Side-chain choices in a minibinder for a Nocardia NUDIX protein

A protein surface that mixes charged and nonpolar groups poses a double problem: a partner must cover the nonpolar parts without stranding any charge away from water. The site considered here, on a NUDIX domain-containing protein from Nocardia, was of this kind, with glutamates and arginines scattered among prolines and aromatic rings.

Target sequence: MATTAEGSNIIIHNSQDQILLFLRDEKPEIPCPGMWALLGGYREPGESPQQCVIREIKEEIGVVLDPETVTHHCTRERHWGLLEHTFKTRLDLDINTITLTEGQRLGWFSEADIASTTLGFEENEMLAEYFEQNRRQ

Starting sequence of the 84-residue helical minibinder: MSKPERIAQRLKEELPKVSLEEAENALEVIRAKENWQKAEELIAEKPIGVAIKSLLVSIVFRPGSVEGYIEVIKEVIEELKRRQ

In silico complex, binder last:
């Protein structure tokens, strides 16, 4: 399948060993409606993949990530035509004070929560590998 | 600046750099917004510049009105026609 787009998402991992996900809108005109997924978006002209995800997080939840703390986790060429860059950072956030500009709500997911929830964009296996790598460090 | 306004500004900056055919294809994609599978098919099959493809995916794979984007693309198409 030909690459249609390029995008970036991010694993925001808090001090309680949970990952930040958002619940996607239920609208049938978008992919993975009503599913939990990583925050992110699509790369725009002139951006690096890291700049893309930092911009998306500022726009979507109002948080300005420190570029020195945002590191690359993996890049995957997805079978639906997306070249996907996943970043990671350690950050504690109080999601009760955040206004989410797209999607229904934010949620913190433990490794066990992820194992019992089918995520959008086939993110389960990648996140399982993230937790395994994180344990070796 | 809101995300729709910023994307529209990016379209204004990038679309004049492509051919008339590519700009017309971009408009066709946006008009397919209600059916993301059709929009994705058009993005994959039609000649559209890489920079424009990512902007179009940002529009059609997310909820929201497309009227502002259509206005921008139409303005660019008219400008490109005047150059022919």
């Amino acid at each position: 399948m030909a690459t249609t787009a390029e995008g970036s998402n991010i694993i925001i991992h808090n001090s309680q060993d949970q990952i930040l996900l958002f619940l996607r809108d239920e609208k049938p005109e978008i992919p993975c409606p009503g599913m939990w997924a990583l925050l992110g978006g699509y790369r725009e002209p002139g951006e690096s993949p890291q700049q893309c995800v930092i911009r998306e997080i500022k726009e979507e939840i109002g948080v300005v990530l420190d570029p020195e703390t945002v590191t690359h986790h993996c890049t995957r060429e997805r079978h639906w035509g997306l070249l996907e860059h996943t970043f990671k950072t350690r950050l504690d956030l109080d999601i009760n004070t955040i206004t989410l500009t797209e999607g229904q709500r934010l949620g913190w997911f433990s490794e066990a929560d992820i194992a019992s929830t089918t995520l959008g964009f086939e993110e389960n296996e990648m996140l399982a590998e993230y937790f395994e790598q994180n344990r070796r460090q | 600046m809101s995300k729709p306004e910023r994307i529209a500004q990016r379209l204004k900056e990038e679309l004049p750099k492509v051919s008339l055919e590519e700009a017309e294809n971009a408009l066709e994609v946006i008009r397919a917004k209600e059916n993301w599978q059709k929009a994705e098919e058009l993005i994959a099959e039609k000649p559209i510049g890489v920079a424009i493809k990512s902007l179009l995916v940002s529009i059609v794979f997310r909820p929201g009105s497309v009227e502002g984007y259509i206005e921008v693309i139409k303005e660019v198409i008219e400008e490109l026609k005047r150059r022919q």

All structures and binding changes came from a predictive model and its score, not from experiments. Each mutant was compared with the parent sequence, meaning the best design up to that point.

The mutation W36K, in helix 3 of the binder, was predicted to diminish binding greatly. Trp36 had rested against a target loop formed by Glu29, Ile30 and Pro31, whereas the mutant could not be placed reliably. Lysine might have paired with Glu29, but its thin, charged side chain was probably no substitute for a broad ring.

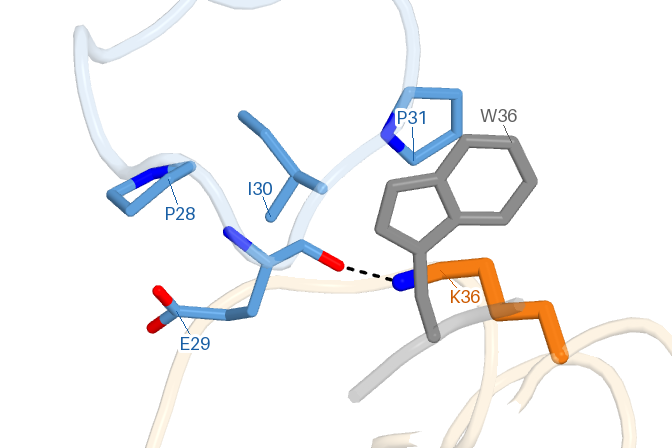
W36K beside target Glu29, Ile30 and Pro31, with the old side chain gray, the new one orange and target residues blue. Each close-up shows one of several predicted models, with close polar atoms joined by dashes; only those that persist from model to model count as bonds in the text.

With R6A, in helix 1, the modelled interaction became much weaker. Arg6 had formed salt bridges with target Glu44 and Glu59, and no dependable pose emerged without it. Those bridges apparently outweighed any repulsion from the nearby target Arg55.

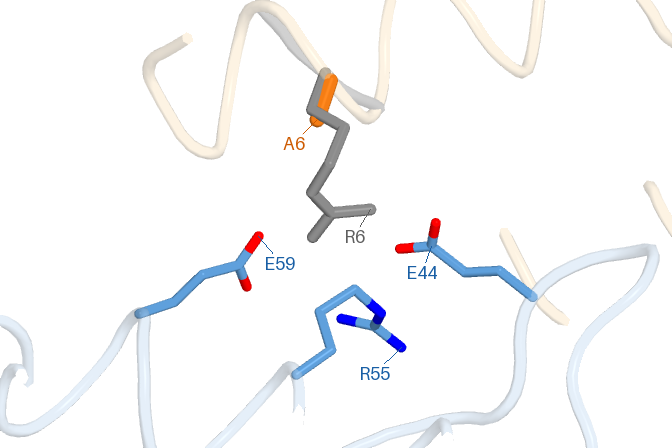
R6A laid onto the parent's pose, with target Glu44, Arg55 and Glu59.

S58Y, in helix 4, made the design far less likely to bind, by the model. The small Ser58 had fitted against target Tyr42. The mutant's position was too uncertain to interpret, although a lack of room for a second ring was a plausible cause.

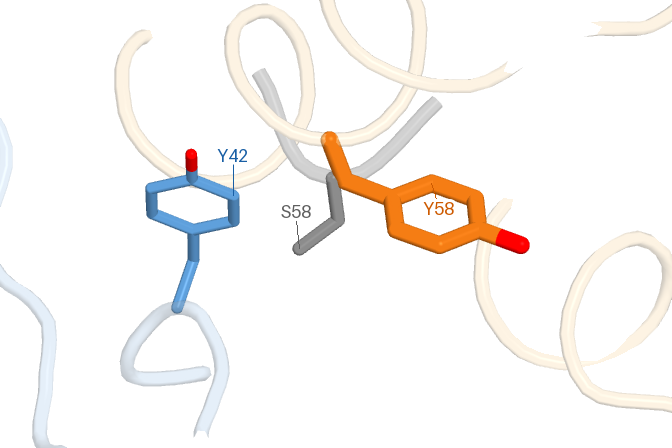
S58Y next to target Tyr42.

The L55K mutant was predicted to bind far worse. Leu55, in helix 4, had lain against target Glu44 and Pro45, and the model found no convincing arrangement with lysine. Even beside a glutamate, nonpolar packing seemed to matter more than an opposite charge.

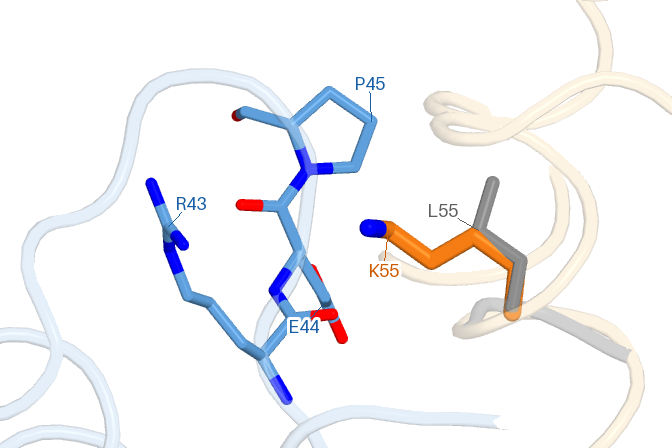
L55K superimposed on the parent's pose, with target Arg43, Glu44 and Pro45.

E40F, in helix 3, was predicted to boost binding greatly. Glu40 had only grazed target Trp80, but phenylalanine packed against both Trp80 and Thr4, and binder Ala44 also met Thr4. A ring is cheaper to remove from water than a carboxylate, which probably suited it to this patch. The mutant became the parent sequence.

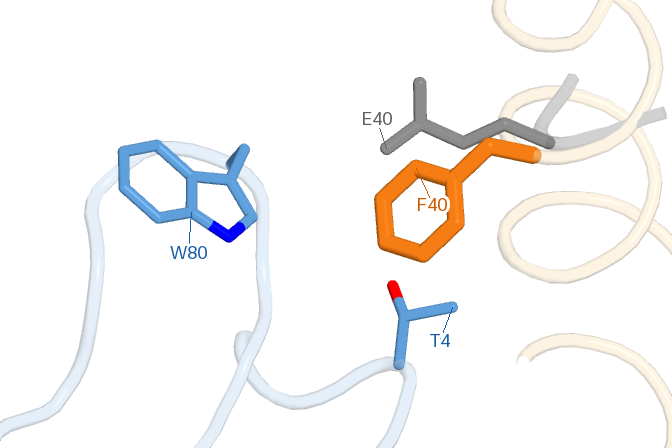
E40F with target Thr4 and Trp80.

At the same position, F40I was inferior by the score. Isoleucine scarcely reached target Trp80, and both it and binder Ala44 lacked the parent's contact with target Thr4. Nonpolar character alone appeared insufficient without the reach of the ring, and Phe40 was retained.

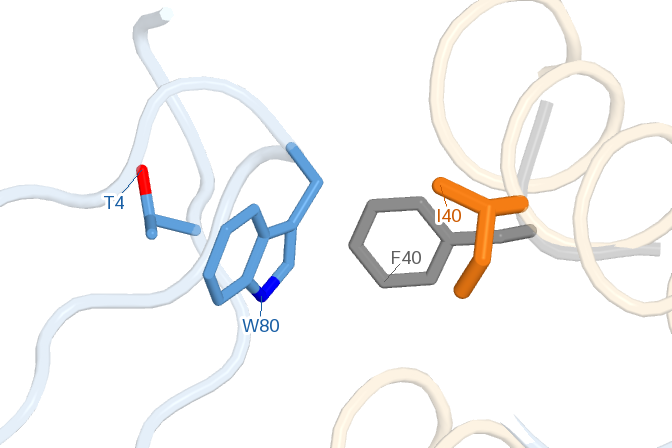
F40I with target Thr4 and Trp80.

The double mutant R6G, G64K was much less likely to bind, by the model, and had no trustworthy pose. It removed the arginine that bridged target Glu44 and Glu59, along with a loop glycine that had no lasting target contact. Given R6A, losing Arg6 could have been enough, but the effect of G64K was not separated.

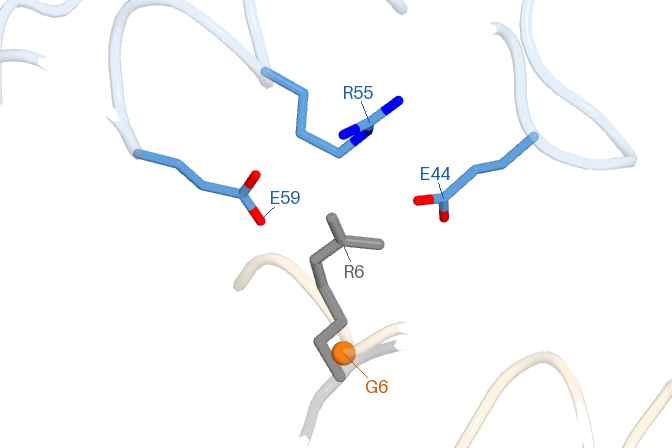
R6G laid onto the parent's pose, near target Glu44, Arg55 and Glu59.

F61D, in helix 4, strengthened the modelled interaction. Phe61 had packed against target Pro31 and Tyr42. Aspartate still touched Tyr42, now hydrogen-bonding to it, and engaged target Arg24 through a salt bridge and a backbone hydrogen bond. These polar partners presumably repaid the loss of the ring.

Other contacts changed as well. Binder Val50 and Lys53 gained contacts near the target's N-terminus, while Phe40 left target Thr4, Arg6 stopped packing against target Arg55, and Arg10 lost a hydrogen bond to the backbone of target Pro45. Asp61 was carried forward with Phe40.

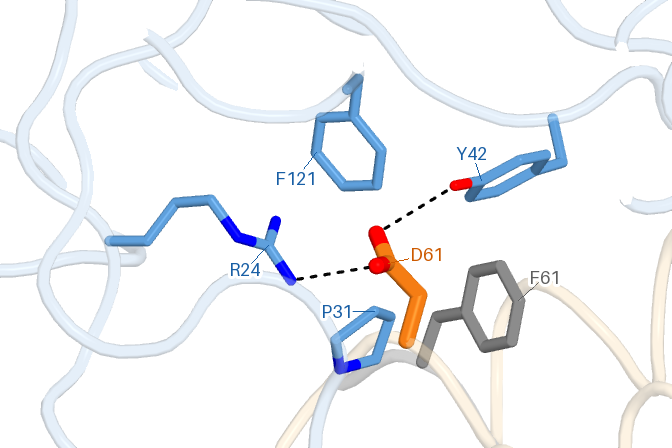
F61D among target Arg24, Pro31, Tyr42 and Phe121.

The F40Y mutant was predicted to bind worse. In this parent Phe40 touched target Pro31 and Trp80, but tyrosine kept only Trp80. Binder Asp61 also lost its salt bridge to target Arg24 while coming against Pro31, suggesting that the added hydroxyl disturbed the neighboring fit.

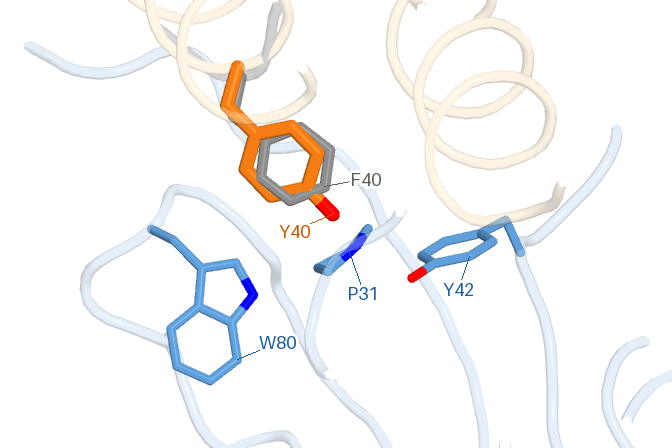
F40Y with target Pro31, Tyr42 and Trp80.

Together, R10K and I48N weakened the modelled interaction sharply. Arg10, in helix 1, had formed a salt bridge with target Glu44, and the backbone of loop residue Ile48 had hydrogen-bonded to target Thr3. Neither replacement held a consistent contact, the binder shifted, and its Val50 came away from Thr3. Keeping the positive charge thus did not preserve the bridge, although either mutation could have been responsible.

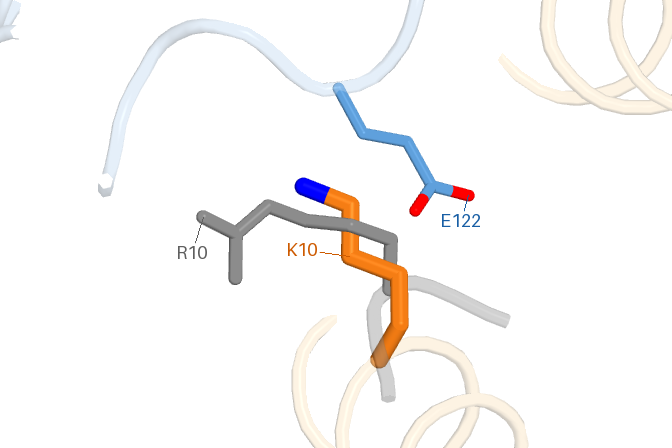
R10K and target Glu122, with the old binder laid onto the new pose.

The combination of G49N and R62N, both in loops, was far inferior by the score. Asn62 still touched target Glu102 but could not form the arginine's salt bridge, and Asn49 lost glycine's faint contact with target Thr3. The backbone hydrogen bond from binder Asp61 to target Arg24 also disappeared. The missing charge pair was a likely contributor, though it was not tested alone.

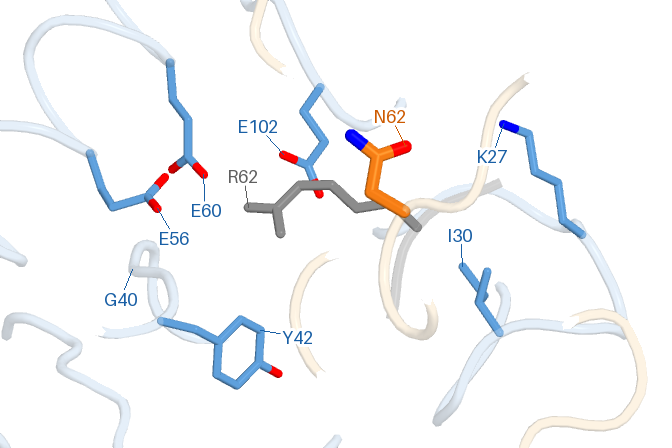
R62N with target residues including Lys27, Glu60 and Glu102.

G49D and V50G, where a loop enters helix 4, were jointly predicted to boost binding. Val50 had packed against target Thr3, whereas Gly50 made a backbone-to-backbone hydrogen bond with target Ala2, which Asp49 only brushed. Removing a side chain may have let the main chains approach, but the credit belonged to the pair.

Farther away, binder Arg10 settled against target Pro45 and Trp36 hydrogen-bonded to the backbone of target Ile30, while binder Lys3 lost its salt bridge to target Glu60. Both mutations entered the parent sequence.

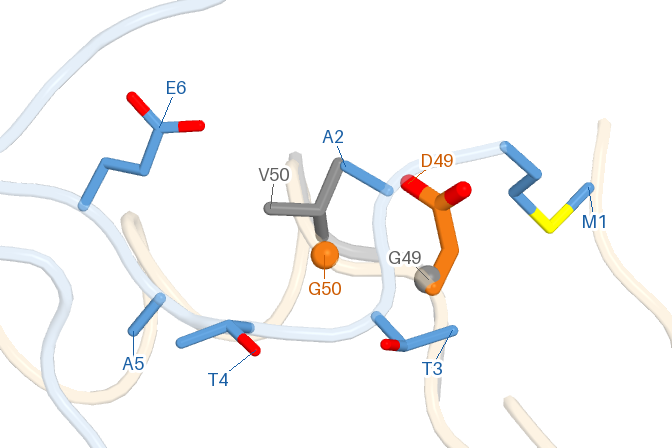
V50G and G49D beside target residues Met1 through Glu6.

E14Y with E34Y left predicted binding about the same. Position 14, in helix 1, touched target Pro45 with either side chain, and loop residue 34 exchanged a like-charge approach to target Glu29 for packing. Binder Lys3 gained a salt bridge to target Glu102, but Arg10 left Pro45. The contacts did not explain why these seemingly useful changes brought no gain, and neither mutation was kept.

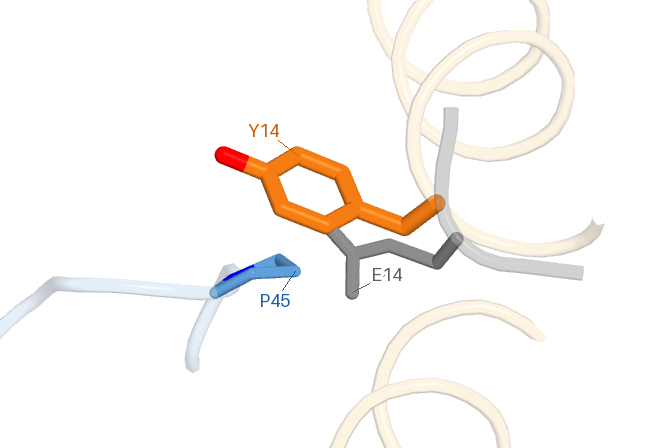
E14Y next to target Pro45.

W36L made the design less likely to bind, by the model. Leucine still touched target Glu29, Ile30 and Pro31, but had no counterpart to the indole NH that could donate a hydrogen bond to the Ile30 backbone. Binder Phe40 also lost contact with target Trp80.

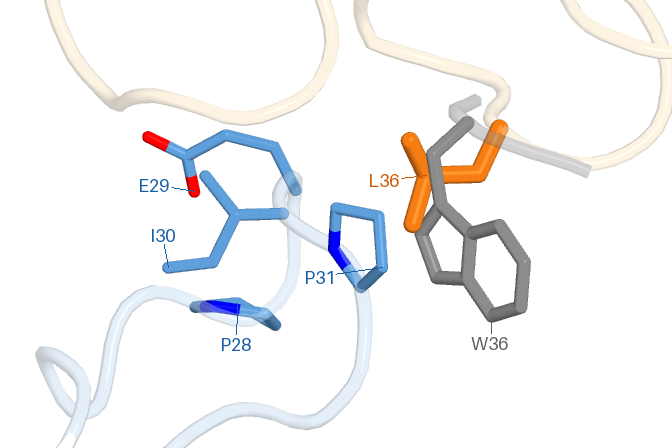
W36L against the target loop from Pro28 to Pro31.

For W36M, the model predicted much worse binding. Methionine reached only target Ile30 and Pro31, without the hydrogen bond, and binder Phe40 and Arg10 parted from target Trp80 and Pro45, respectively. Taken together, the lysine, leucine and methionine mutants suggested that this loop favored a broad, rigid ring bearing a hydrogen-bond donor.

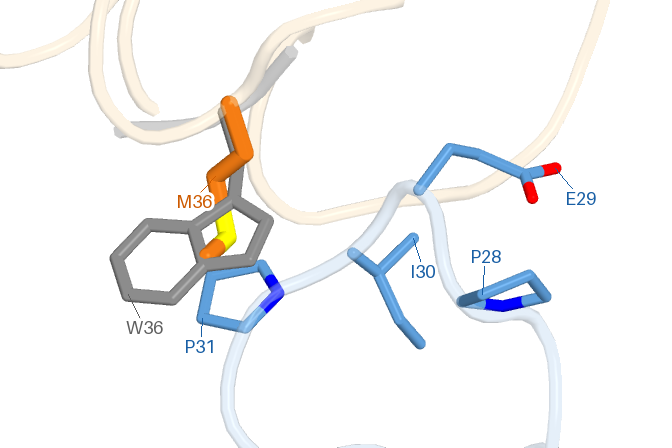
W36M beside target Pro28, Glu29, Ile30 and Pro31.

The modelled interaction was essentially unchanged by V57I, in helix 4. Isoleucine preserved valine's packing against target Tyr42 and added a contact with target Ala5. The extra carbon seemed to fit without offering any advantage, so Val57 stayed.

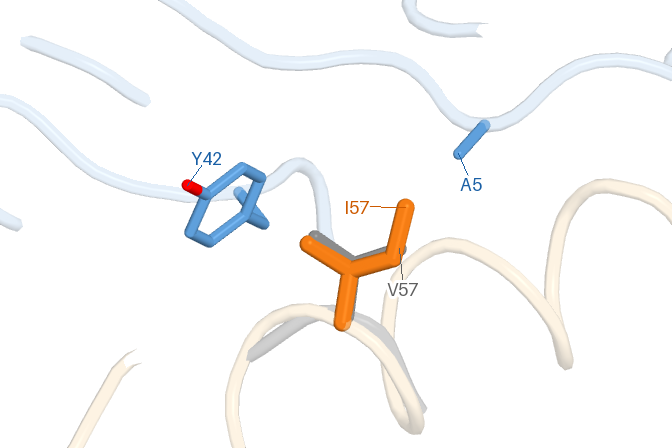
V57I with target Ala5 and Tyr42.

D49L was about level with the parent sequence by the score, and was not adopted. Asp49 had made marginal contact with target Ala2, and leucine had no persistent partner. Tolerance of such different side chains suggested that Gly50 accounted for the earlier gain from G49D and V50G.

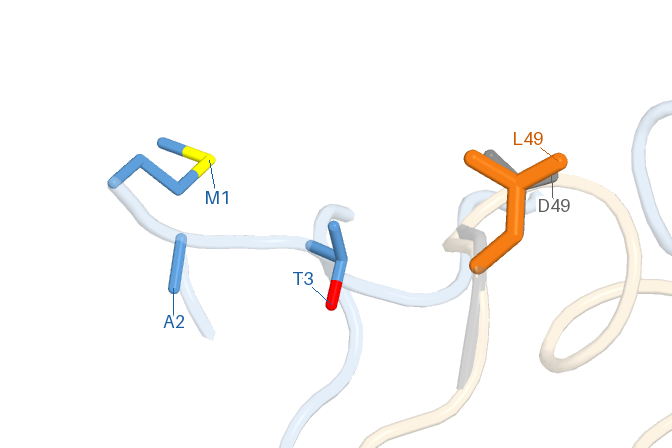
D49L near target Met1, Ala2 and Thr3.

The reversion D61F was predicted to diminish binding. Phenylalanine packed against target Pro31 and Tyr42, and binder Leu55 met target Pro45, but the links to target Arg24 and the hydrogen bond to Tyr42 were gone. The preference for aspartate therefore held in a second sequence background.

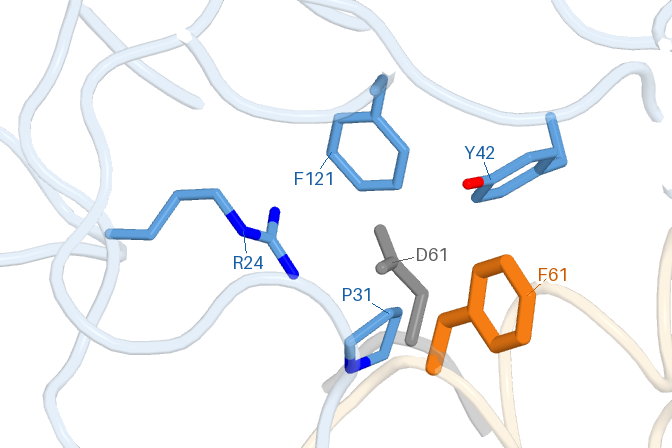
D61F among target Arg24, Pro31, Tyr42 and Phe121.

The best design of the series carried E40F, G49D, V50G and F61D. Its interface was modelled with confidence, and it was predicted to bind far better than the starting design.

Final sequence: MSKPERIAQRLKEELPKVSLEEAENALEVIRAKENWQKAFELIAEKPIDGAIKSLLVSIVDRPGSVEGYIEVIKEVIEELKRRQ

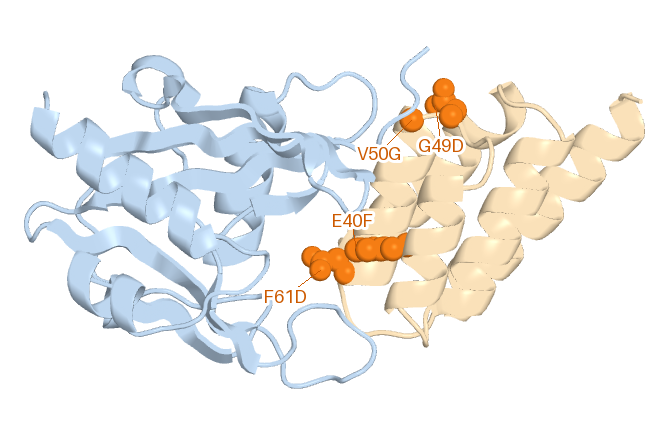
The final complex, with the target pale blue, the binder pale orange and side chains that differ from the start as orange spheres.

Overall, the predictions favored a binder that met the target's glutamates with positive side chains. Arg6 and Arg10 paired with target Glu44, Arg6 and Lys3 with Glu59, and Arg62 with Glu60 and Glu102, although only Arg6 was tested alone. On helix 3 they favored specific aromatic rings: Trp36 against the target loop from Glu29 to Pro31, and Phe40 against target Pro31 and Trp80. On helix 4 they favored Asp61 facing target Arg24 and Tyr42, a small Ser58 and either valine or isoleucine at 57 beside that tyrosine, and probably Gly50 next to the target's N-terminal backbone.

Binder positions 14, 34 and 49 tolerated the changes tried. The choices to avoid, by the model, were removing the interface arginines, replacing Trp36 with a nonaromatic residue, putting glutamate, isoleucine or tyrosine at 40, introducing lysine at 55, and placing a bulky ring at 58 or 61.